Designing a minibinder for an ATP-binding protein from Treponema

This site on a Treponema ATP-binding protein posed a problem of mixed chemistry. Its largely helical surface offered tryptophan, methionine, leucine and phenylalanine side chains for burial, but set them among acidic and small polar residues. A binder had to cover the greasy parts while giving the polar groups either partners or access to water.

The target sequence was: MIPENIVQAFIQNISLIKQGQFNDFVSRTRDVFDARLMSYTSRTQNWLLSAVIGEIGANTFDHNFSFSSDVPKGVFCDFGSDYIYICDFGAGLRNTLSRVIKSIEDDEVAIKTAFTQPISGRAPELRGNGLKFVISSVVENKWNLFYQSGNAVCNADETGYTFGTSSYNHDGCFCILSCKEN

The starting design, a 67-residue minibinder, was: MEKKLTKEQKKYIAKFAIRMLRFLERNGGDNPNTEEIDYASRFLDDDDDDDFDWLLRVVTPRLEKYQ

A model of the two together, with the target as the first chain:
């Protein structure tokens, strides 16, 4: 699993990101994000991991709205050697899924749905969320993931994945990935 | 630890690779045109492993040049 001290340290950094620090890590457009991810792919030659990062980061740009004008628009992405951090302040899973699924009652239902259920593609805004692909790839490759939206959390490692809650509420989504085996 | 890629994983890799080719088409002179990208995208329709391998052979040298 992603260590709890790593998660808590990044939560502290999120407040600095909200204040406009670390702007060099923020991709404000899909083209900037794609360019940075292409560079990562060329350096690492890890196509599956790059596709996973791409699905996580692209969700920010696939929903063209923001809940607050006071937060950075775009996706923060740090391609660290030990941990990859991806963070946005967009709609979050609950609001995104509520547009296509009537009964998303809380953040925990939203995150469980996003990671475990196929999303019907009957409308263009239902463009498949790739989080089912993400979580299966993390487990199969013995990677480690922490994902949070609102107060709901998903943890994954080689043994599988679990859902829970956090006392920290994150407006948007964030994710921490590690490719080291446990 | 070695894992064979699933068809689903190949489809997501292919979608990523095609997105990168379209980025390159928008941003550079000698990059493939729309028709070449559409042809290289055949894997999404036919699930043929040879077409997956072809797509990666098209995109990989272009990523190396992009740096």
């Amino acid at each position: 699993m992603i260590p709890e001290n790593i998660v808590q340290a990044f939560i502290q950094n999120i407040s600095l990101i909200k204040q406009g620090q670390f702007n060099d890590f923020v991709s404000r457009t899909r083209d900037v994000f794609d360019a940075r991810l292409m560079s990562y792919t060329s350096r690492t030659q890890n196509w599956l991991l790059s596709a996973v990062i791409g699905e996580i980061g692209a969700n920010t740009f696939d929903h063209n709205f923001s809940f607050s004008s006071d937060v950075p628009k775009g996706v923060f992405c740090d391609f660290g050697s030990d941990y990859i951090y991806i963070c946005d302040f967009g709609a979050g899973l609950r609001n995104t899924l509520s547009r296509v699924i009537k009964s998303i009652e809380d953040d925990e239902v939203a995150i469980k749905t996003a990671f475990t259920q196929p999303i019907s593609g009957r409308a263009p805004e239902l463009r498949g969320n790739g989080l089912k692909f993400v979580i299966s790839s993390v487990v199969e490759n013995k990677w480690n993931l922490f994902y949070q939206s609102g107060n709901a959390v998903c943890n994954a490692d080689e043994t599988g994945y679990t859902f829970g809650t956090s006392s920290y509420n994150h407006d948007g989504c964030f994710c921490i990935l590690s490719c080291k085996e446990n | 630890m070695e894992k064979k890629l699933t068809k689903e994983q190949k489809k997501y890799i292919a979608k990523f690779a095609i997105r990168m080719l379209r980025f390159l088409e928008r941003n550079g002179g000698d990059n493939p045109n729309t028709e070449e990208i559409d042809y290289a995208s055949r894997f999404l329709d036919d699930d043929d492993d040879d077409d997956f391998d072809w797509l990666l052979r098209v995109v990989t040298p272009r990523l190396e040049k992009y740096q």

All structures and outcomes described here were computed, and none was measured in an experiment.

The binder's first helix lay along the site, with Y12, I13, F16, M20 and F23 covering a stretch from the target's F133 past W47 to M38. Binder R19 and R26 formed salt bridges with target D34 and D31. From the third helix, L56, V59 and L63 closed around the target's W47. Each mutant was made from the best design so far and compared with it.

Introduced into the starting design, K3G+L5R produced no net change in predicted binding. Both positions lay in the binder's N-terminal loop. G3 gave up a faint contact with target E140, and R5 exchanged leucine's packing against target L48 for a glancing touch on W47. Farther off, binder Y66 gained target A35. The loop's contacts seemed dispensable, and the starting design stayed in place.

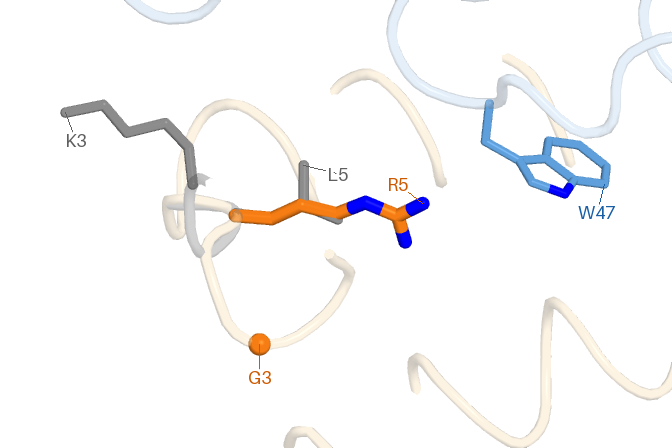
K3G+L5R near target W47, with the old binder laid onto the new pose, old side chains in gray, new ones in orange and target residues in blue. In every panel, a dashed line is a polar contact in that particular model; only those that persist from model to model count as bonds in the text.

Variant L63I behaved as an improved binder in the predictions. In the third helix, isoleucine kept leucine's contacts with target M38, T41 and W47 and also reached S42. Binder E64 and Q67 gained hydrogen bonds to target Q45 and S39, respectively. Moving the side chain's branch closer to the backbone may have seated this end of the helix more snugly. L63I was carried forward.

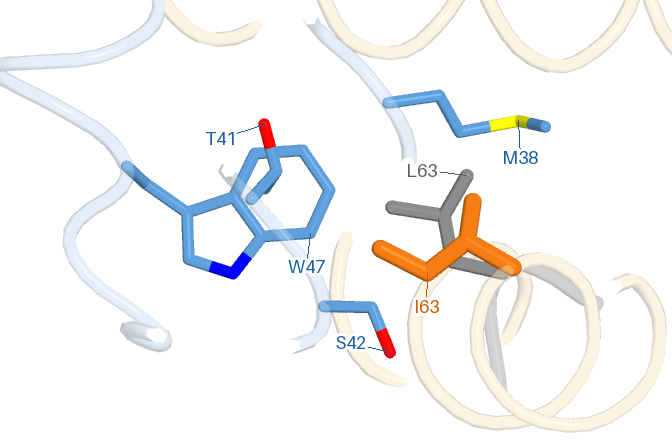
L63I among target M38, T41, S42 and W47.

In terms of binding the target, K3E presumably left the binder on par with the best design so far. In that design, the loop's K3 donated a hydrogen bond to the backbone of target E140, whereas glutamate found no lasting partner. As with glycine earlier, losing the lysine seemed to cost little, and the substitution was not kept.

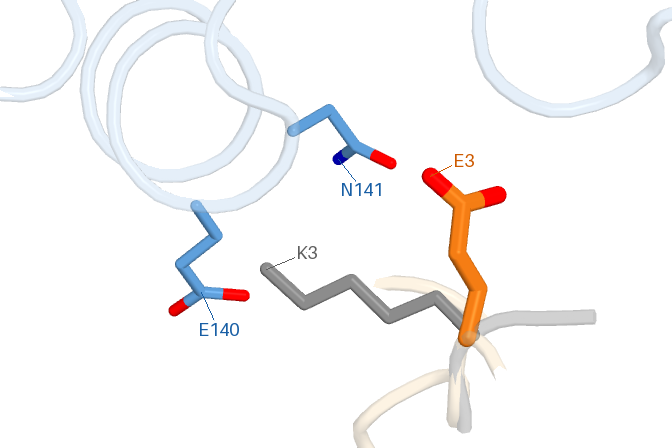
K3E beside target E140 and N141.

I'd call L24M a loser for predicted binding. Both side chains rested against target M38 from the first helix, but the mutant lost the hydrogen bond from binder E64 to target Q45 and the contact between binder Q67 and target S42. The longer, more flexible methionine may have disturbed the neighboring third helix. Leucine stayed.

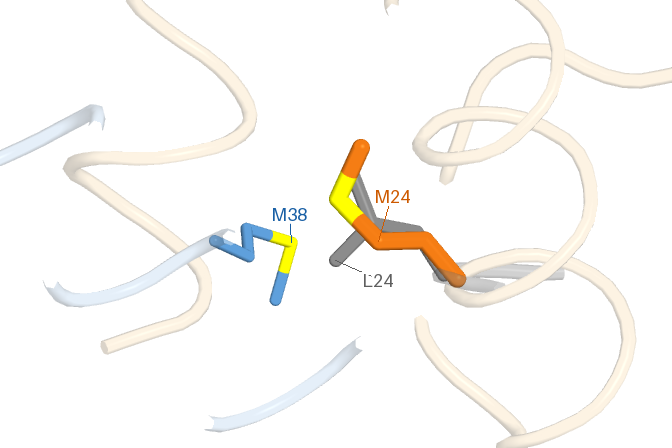
L24M against target M38.

M20R+L24G appeared severely detrimental to modelled binding. Binder M20 had lain against target D34 and M38, and L24 against M38. The mutant could not be placed reliably on the target, so its contacts were unknown. Putting a charge beside M38 while removing a hydrophobic side chain plausibly spoiled that patch, and glycine may also have weakened the first helix. Their shares could not be separated, and neither was kept.

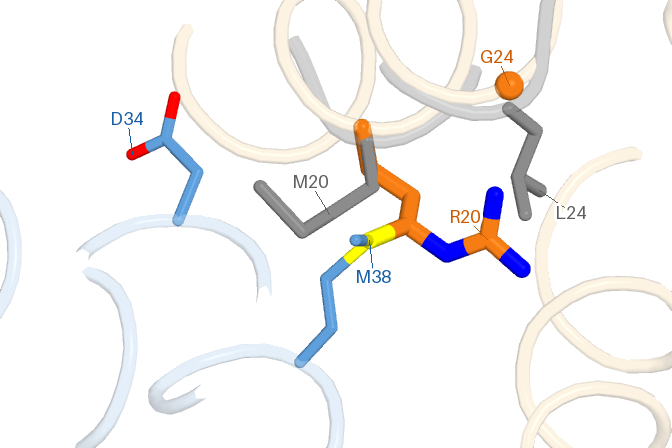
M20R+L24G with target D34 and M38.

Added to the best design so far, E64D produced no net change in computed binding. The shorter acid on the third helix preserved the hydrogen bond to target Q45 and added another to S42. Either carboxylate apparently suited this polar rim, and the extra bond brought no clear benefit. Glutamate was retained.

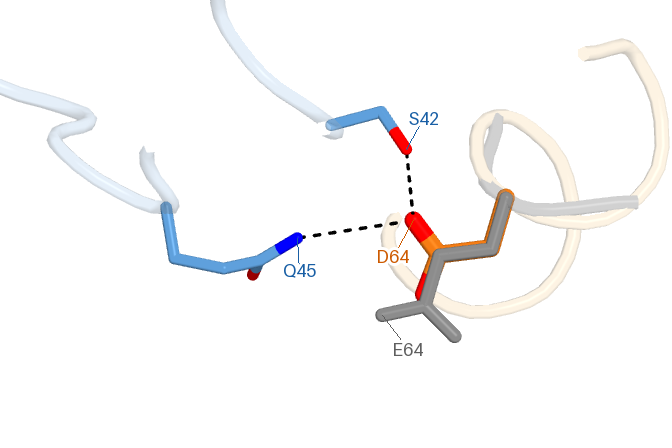
E64D next to target S42 and Q45.

Variant M20W+E64S was predicted to behave as a compromised binder. Tryptophan kept methionine's contacts with target D34 and M38 and extended to L37, T41 and W47, while S64 lost the hydrogen bond to Q45 and only brushed S42. Binder Y66 gained target A35, but F16 lost T41 and Q67 lost S39. The bulky ring may have crowded its neighbors, or the missing bond may have mattered. Wider contact at position 20 did not secure a better design, and the pair was dropped.

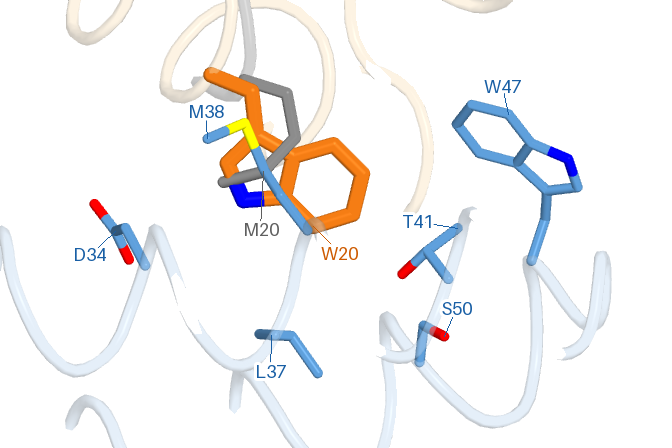
M20W among target D34, L37, M38, T41, W47 and S50.

In terms of expected binding, F23L+G28N made the binder superior to the best design so far. On the first helix, L23 held phenylalanine's contacts with target D31, A35 and M38 and added D34. Binder R19 also no longer sat close to the like charge of target R30. Position 28, in the following loop, had no persistent target contact before or after. A smaller aliphatic side chain may have fitted better here, although asparagine could have contributed through the loop's shape. Both substitutions were carried forward alongside L63I.

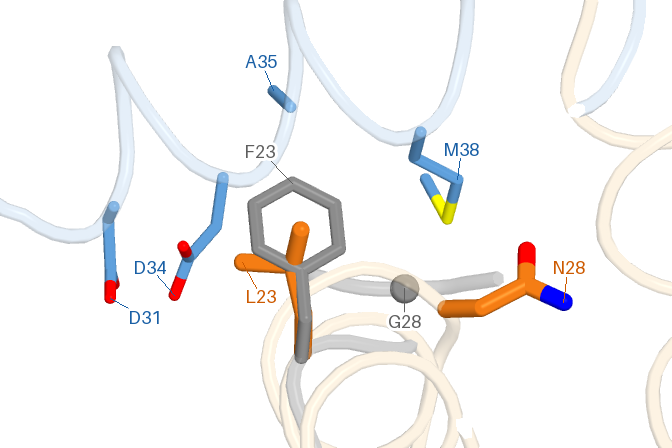
F23L+G28N with target D31, D34, A35 and M38.

I'd call D30S+D49I a heavy loser for modelled binding. Neither binder position, 30 in a loop or 49 in the third helix, engaged the target in either version, so the contacts did not explain the result. Removing these acids may have upset the binder's own fold or charge balance. Both aspartates stayed.

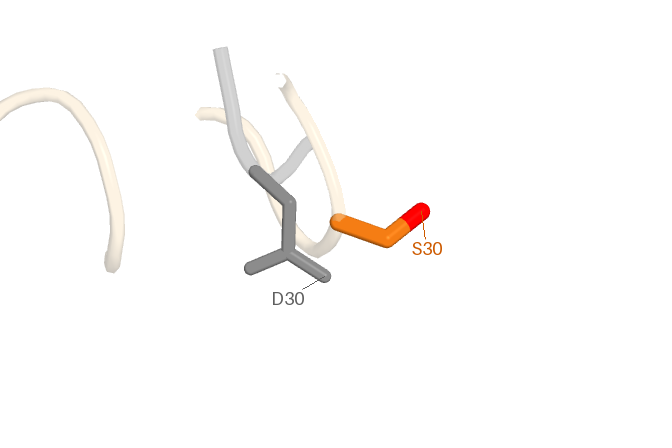
D30S, with no target residue close enough to be drawn.

R42D+T60S appeared strongly detrimental to predicted binding. Position 42, on the binder's second helix, stayed clear of the target, and S60 on the third grazed target Q45 and W47 much as threonine had. Binder R19, however, was again near target R30. That repulsion might have contributed, as might internal effects of the charge reversal, but the contacts hardly accounted for so large a loss. The pair was rejected.

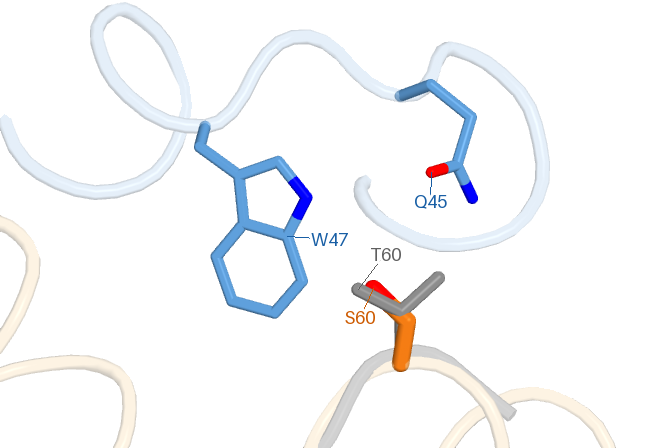
T60S near target Q45 and W47.

Placed in the best design so far, D51T produced a loss in computed binding. Neither residue made a lasting target contact, leaving no direct explanation. Aspartate often stabilizes the first turns of a helix, and it may have done so in the binder's third helix. It was retained.

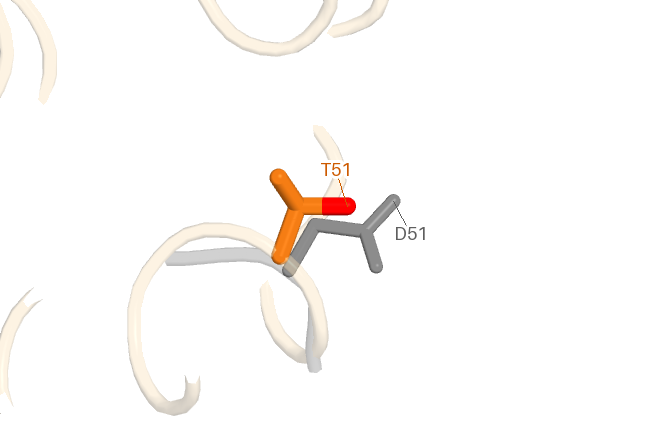
D51T, with no target residue near enough to be shown.

Variant E2S behaved, in the model, as a binder equivalent to the best design so far. Neither glutamate nor serine engaged the target from this spot in the N-terminal loop, consistent with a tolerant chain end. The substitution was not adopted.

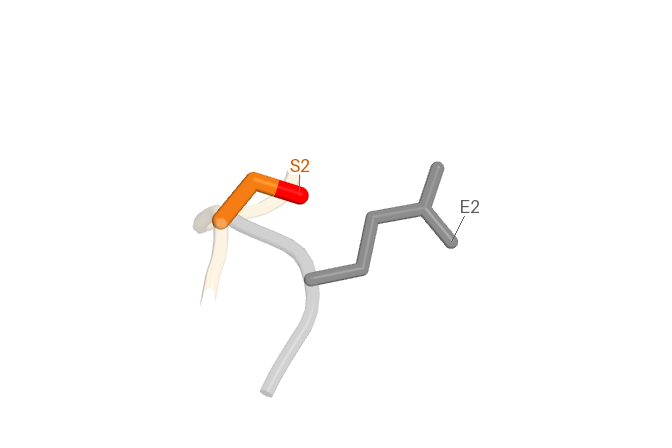
E2S, with no target residue within drawing range.

For binding the target, E8T presumably made the binder inferior to the best design so far. Glutamate, early in the first helix, had lightly touched target F133, and threonine lost that contact. So faint a contact was a thin explanation, and threonine's lower helix propensity may also have counted. E8 stayed.

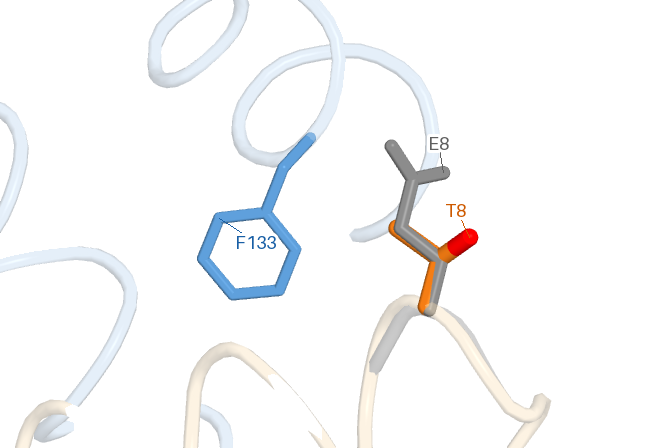
E8T near target F133.

I'd call A40L a loser for expected binding. This position on the second helix made no sustained target contact with either side chain. The interface offered no reason for the loss, though leucine might have crowded the binder's own helices. Alanine was kept.

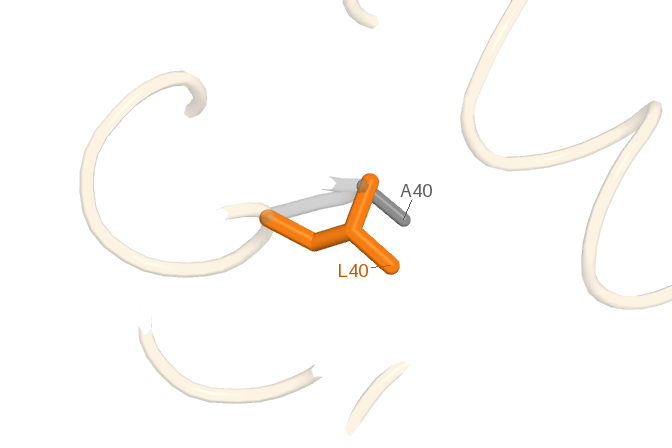
A40L, with no target residue nearby to draw.

I13V appeared inconsequential for predicted binding. Valine, shorter by a carbon, still nestled against target W47 and L48 from the first helix. Either branched hydrophobic side chain seemed sufficient to cover this patch, and isoleucine remained.

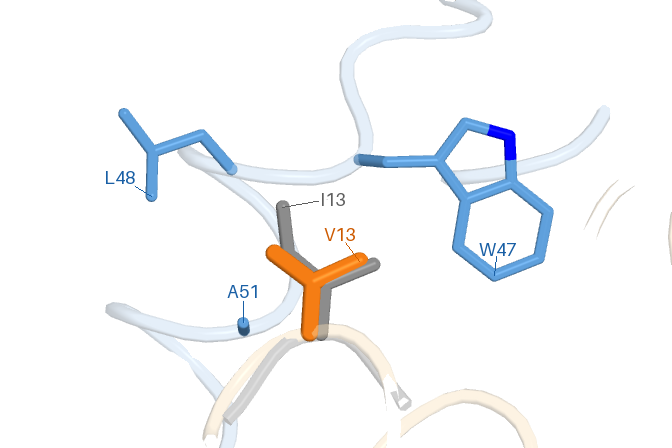
I13V beside target W47, L48 and A51.

Introduced into the best design so far, L56I+P61Y produced a loss in modelled binding. I56 still met target W47, and position 61 stayed off the target as either proline or tyrosine. Farther along the third helix, however, I63 lost target T41 and S42, and Y66 lost M38. Replacing the proline or changing the branching at 56 may have redirected the helix, pulling its end away. Neither substitution was tested alone, and neither was kept.

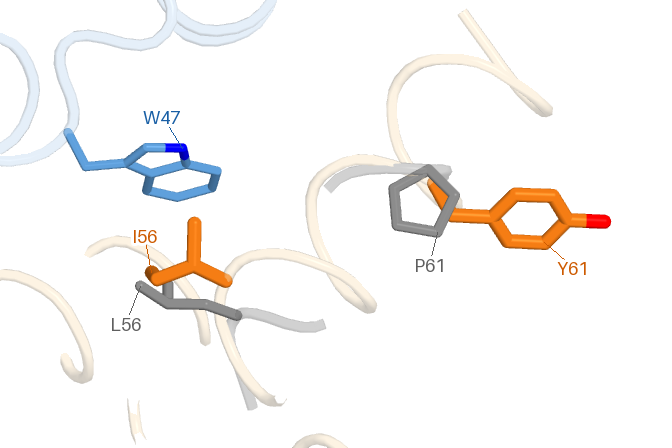
L56I+P61Y with target W47.

Variant M20L was computed to be a binder equivalent to the best design so far. Leucine preserved the first helix's contacts with target D34 and M38 and also reached W47, without a clear gain. A medium-sized nonpolar side chain seemed adequate here, and methionine was left in place.

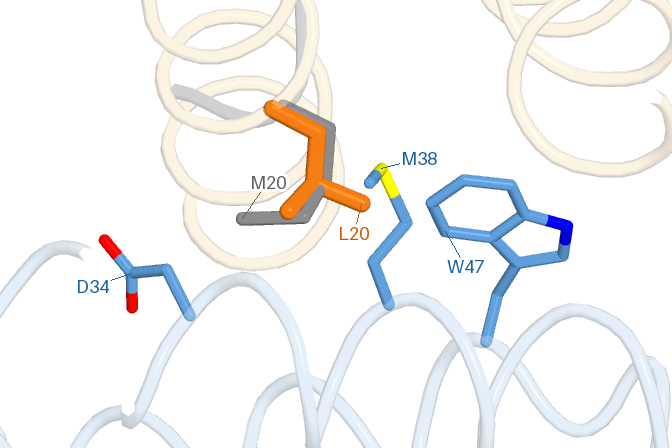
M20L among target D34, M38 and W47.

The best design overall was F23L+G28N+L63I, with a confidently modelled interface and predicted binding far better than that of the starting design.

Its sequence was: MEKKLTKEQKKYIAKFAIRMLRLLERNNGDNPNTEEIDYASRFLDDDDDDDFDWLLRVVTPRIEKYQ

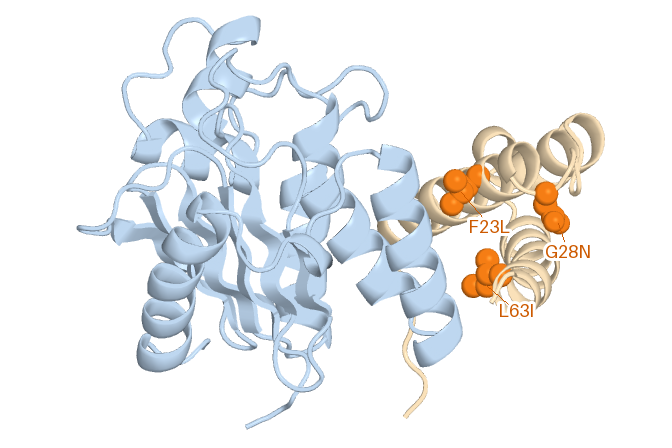
The whole final complex, with the target in pale blue, the binder in pale orange and side chains that differ from the start as orange spheres.

The predictions favored a binder that covered the target's W47 and M38 with closely fitting hydrophobic side chains from its first and third helices. Binder I13, F16, L56, V59 and I63 surrounded W47, while M20, L23, L24, I63 and Y66 enclosed M38. Shape seemed to matter more than bulk: isoleucine was preferred to leucine at 63, leucine to methionine at 24, and leucine at 23 was favored in combination with N28. Position 13 accepted isoleucine or valine, and position 20 methionine or leucine.

Around this core, the favored design paired binder R19 and R26 with target D34 and D31, laid Y12 against F133, and made hydrogen bonds from Q9 to S137 and E140, from Y12 to the G130 backbone and from Q67 to S39. These residues, like F16, V59 and Y66, were never varied, so their roles rested on the structures alone. Either acid served at binder position 64, and the N-terminal loop was permissive.

The predictions argued against arginine at 20 together with glycine at 24, tryptophan at 20 together with serine at 64, and changes that drew the end of the third helix off the target. They also discouraged treating residues outside the core as free to change: E8T, A40L, D51T, D30S+D49I and R42D+T60S all lowered predicted binding from positions with little or no target contact.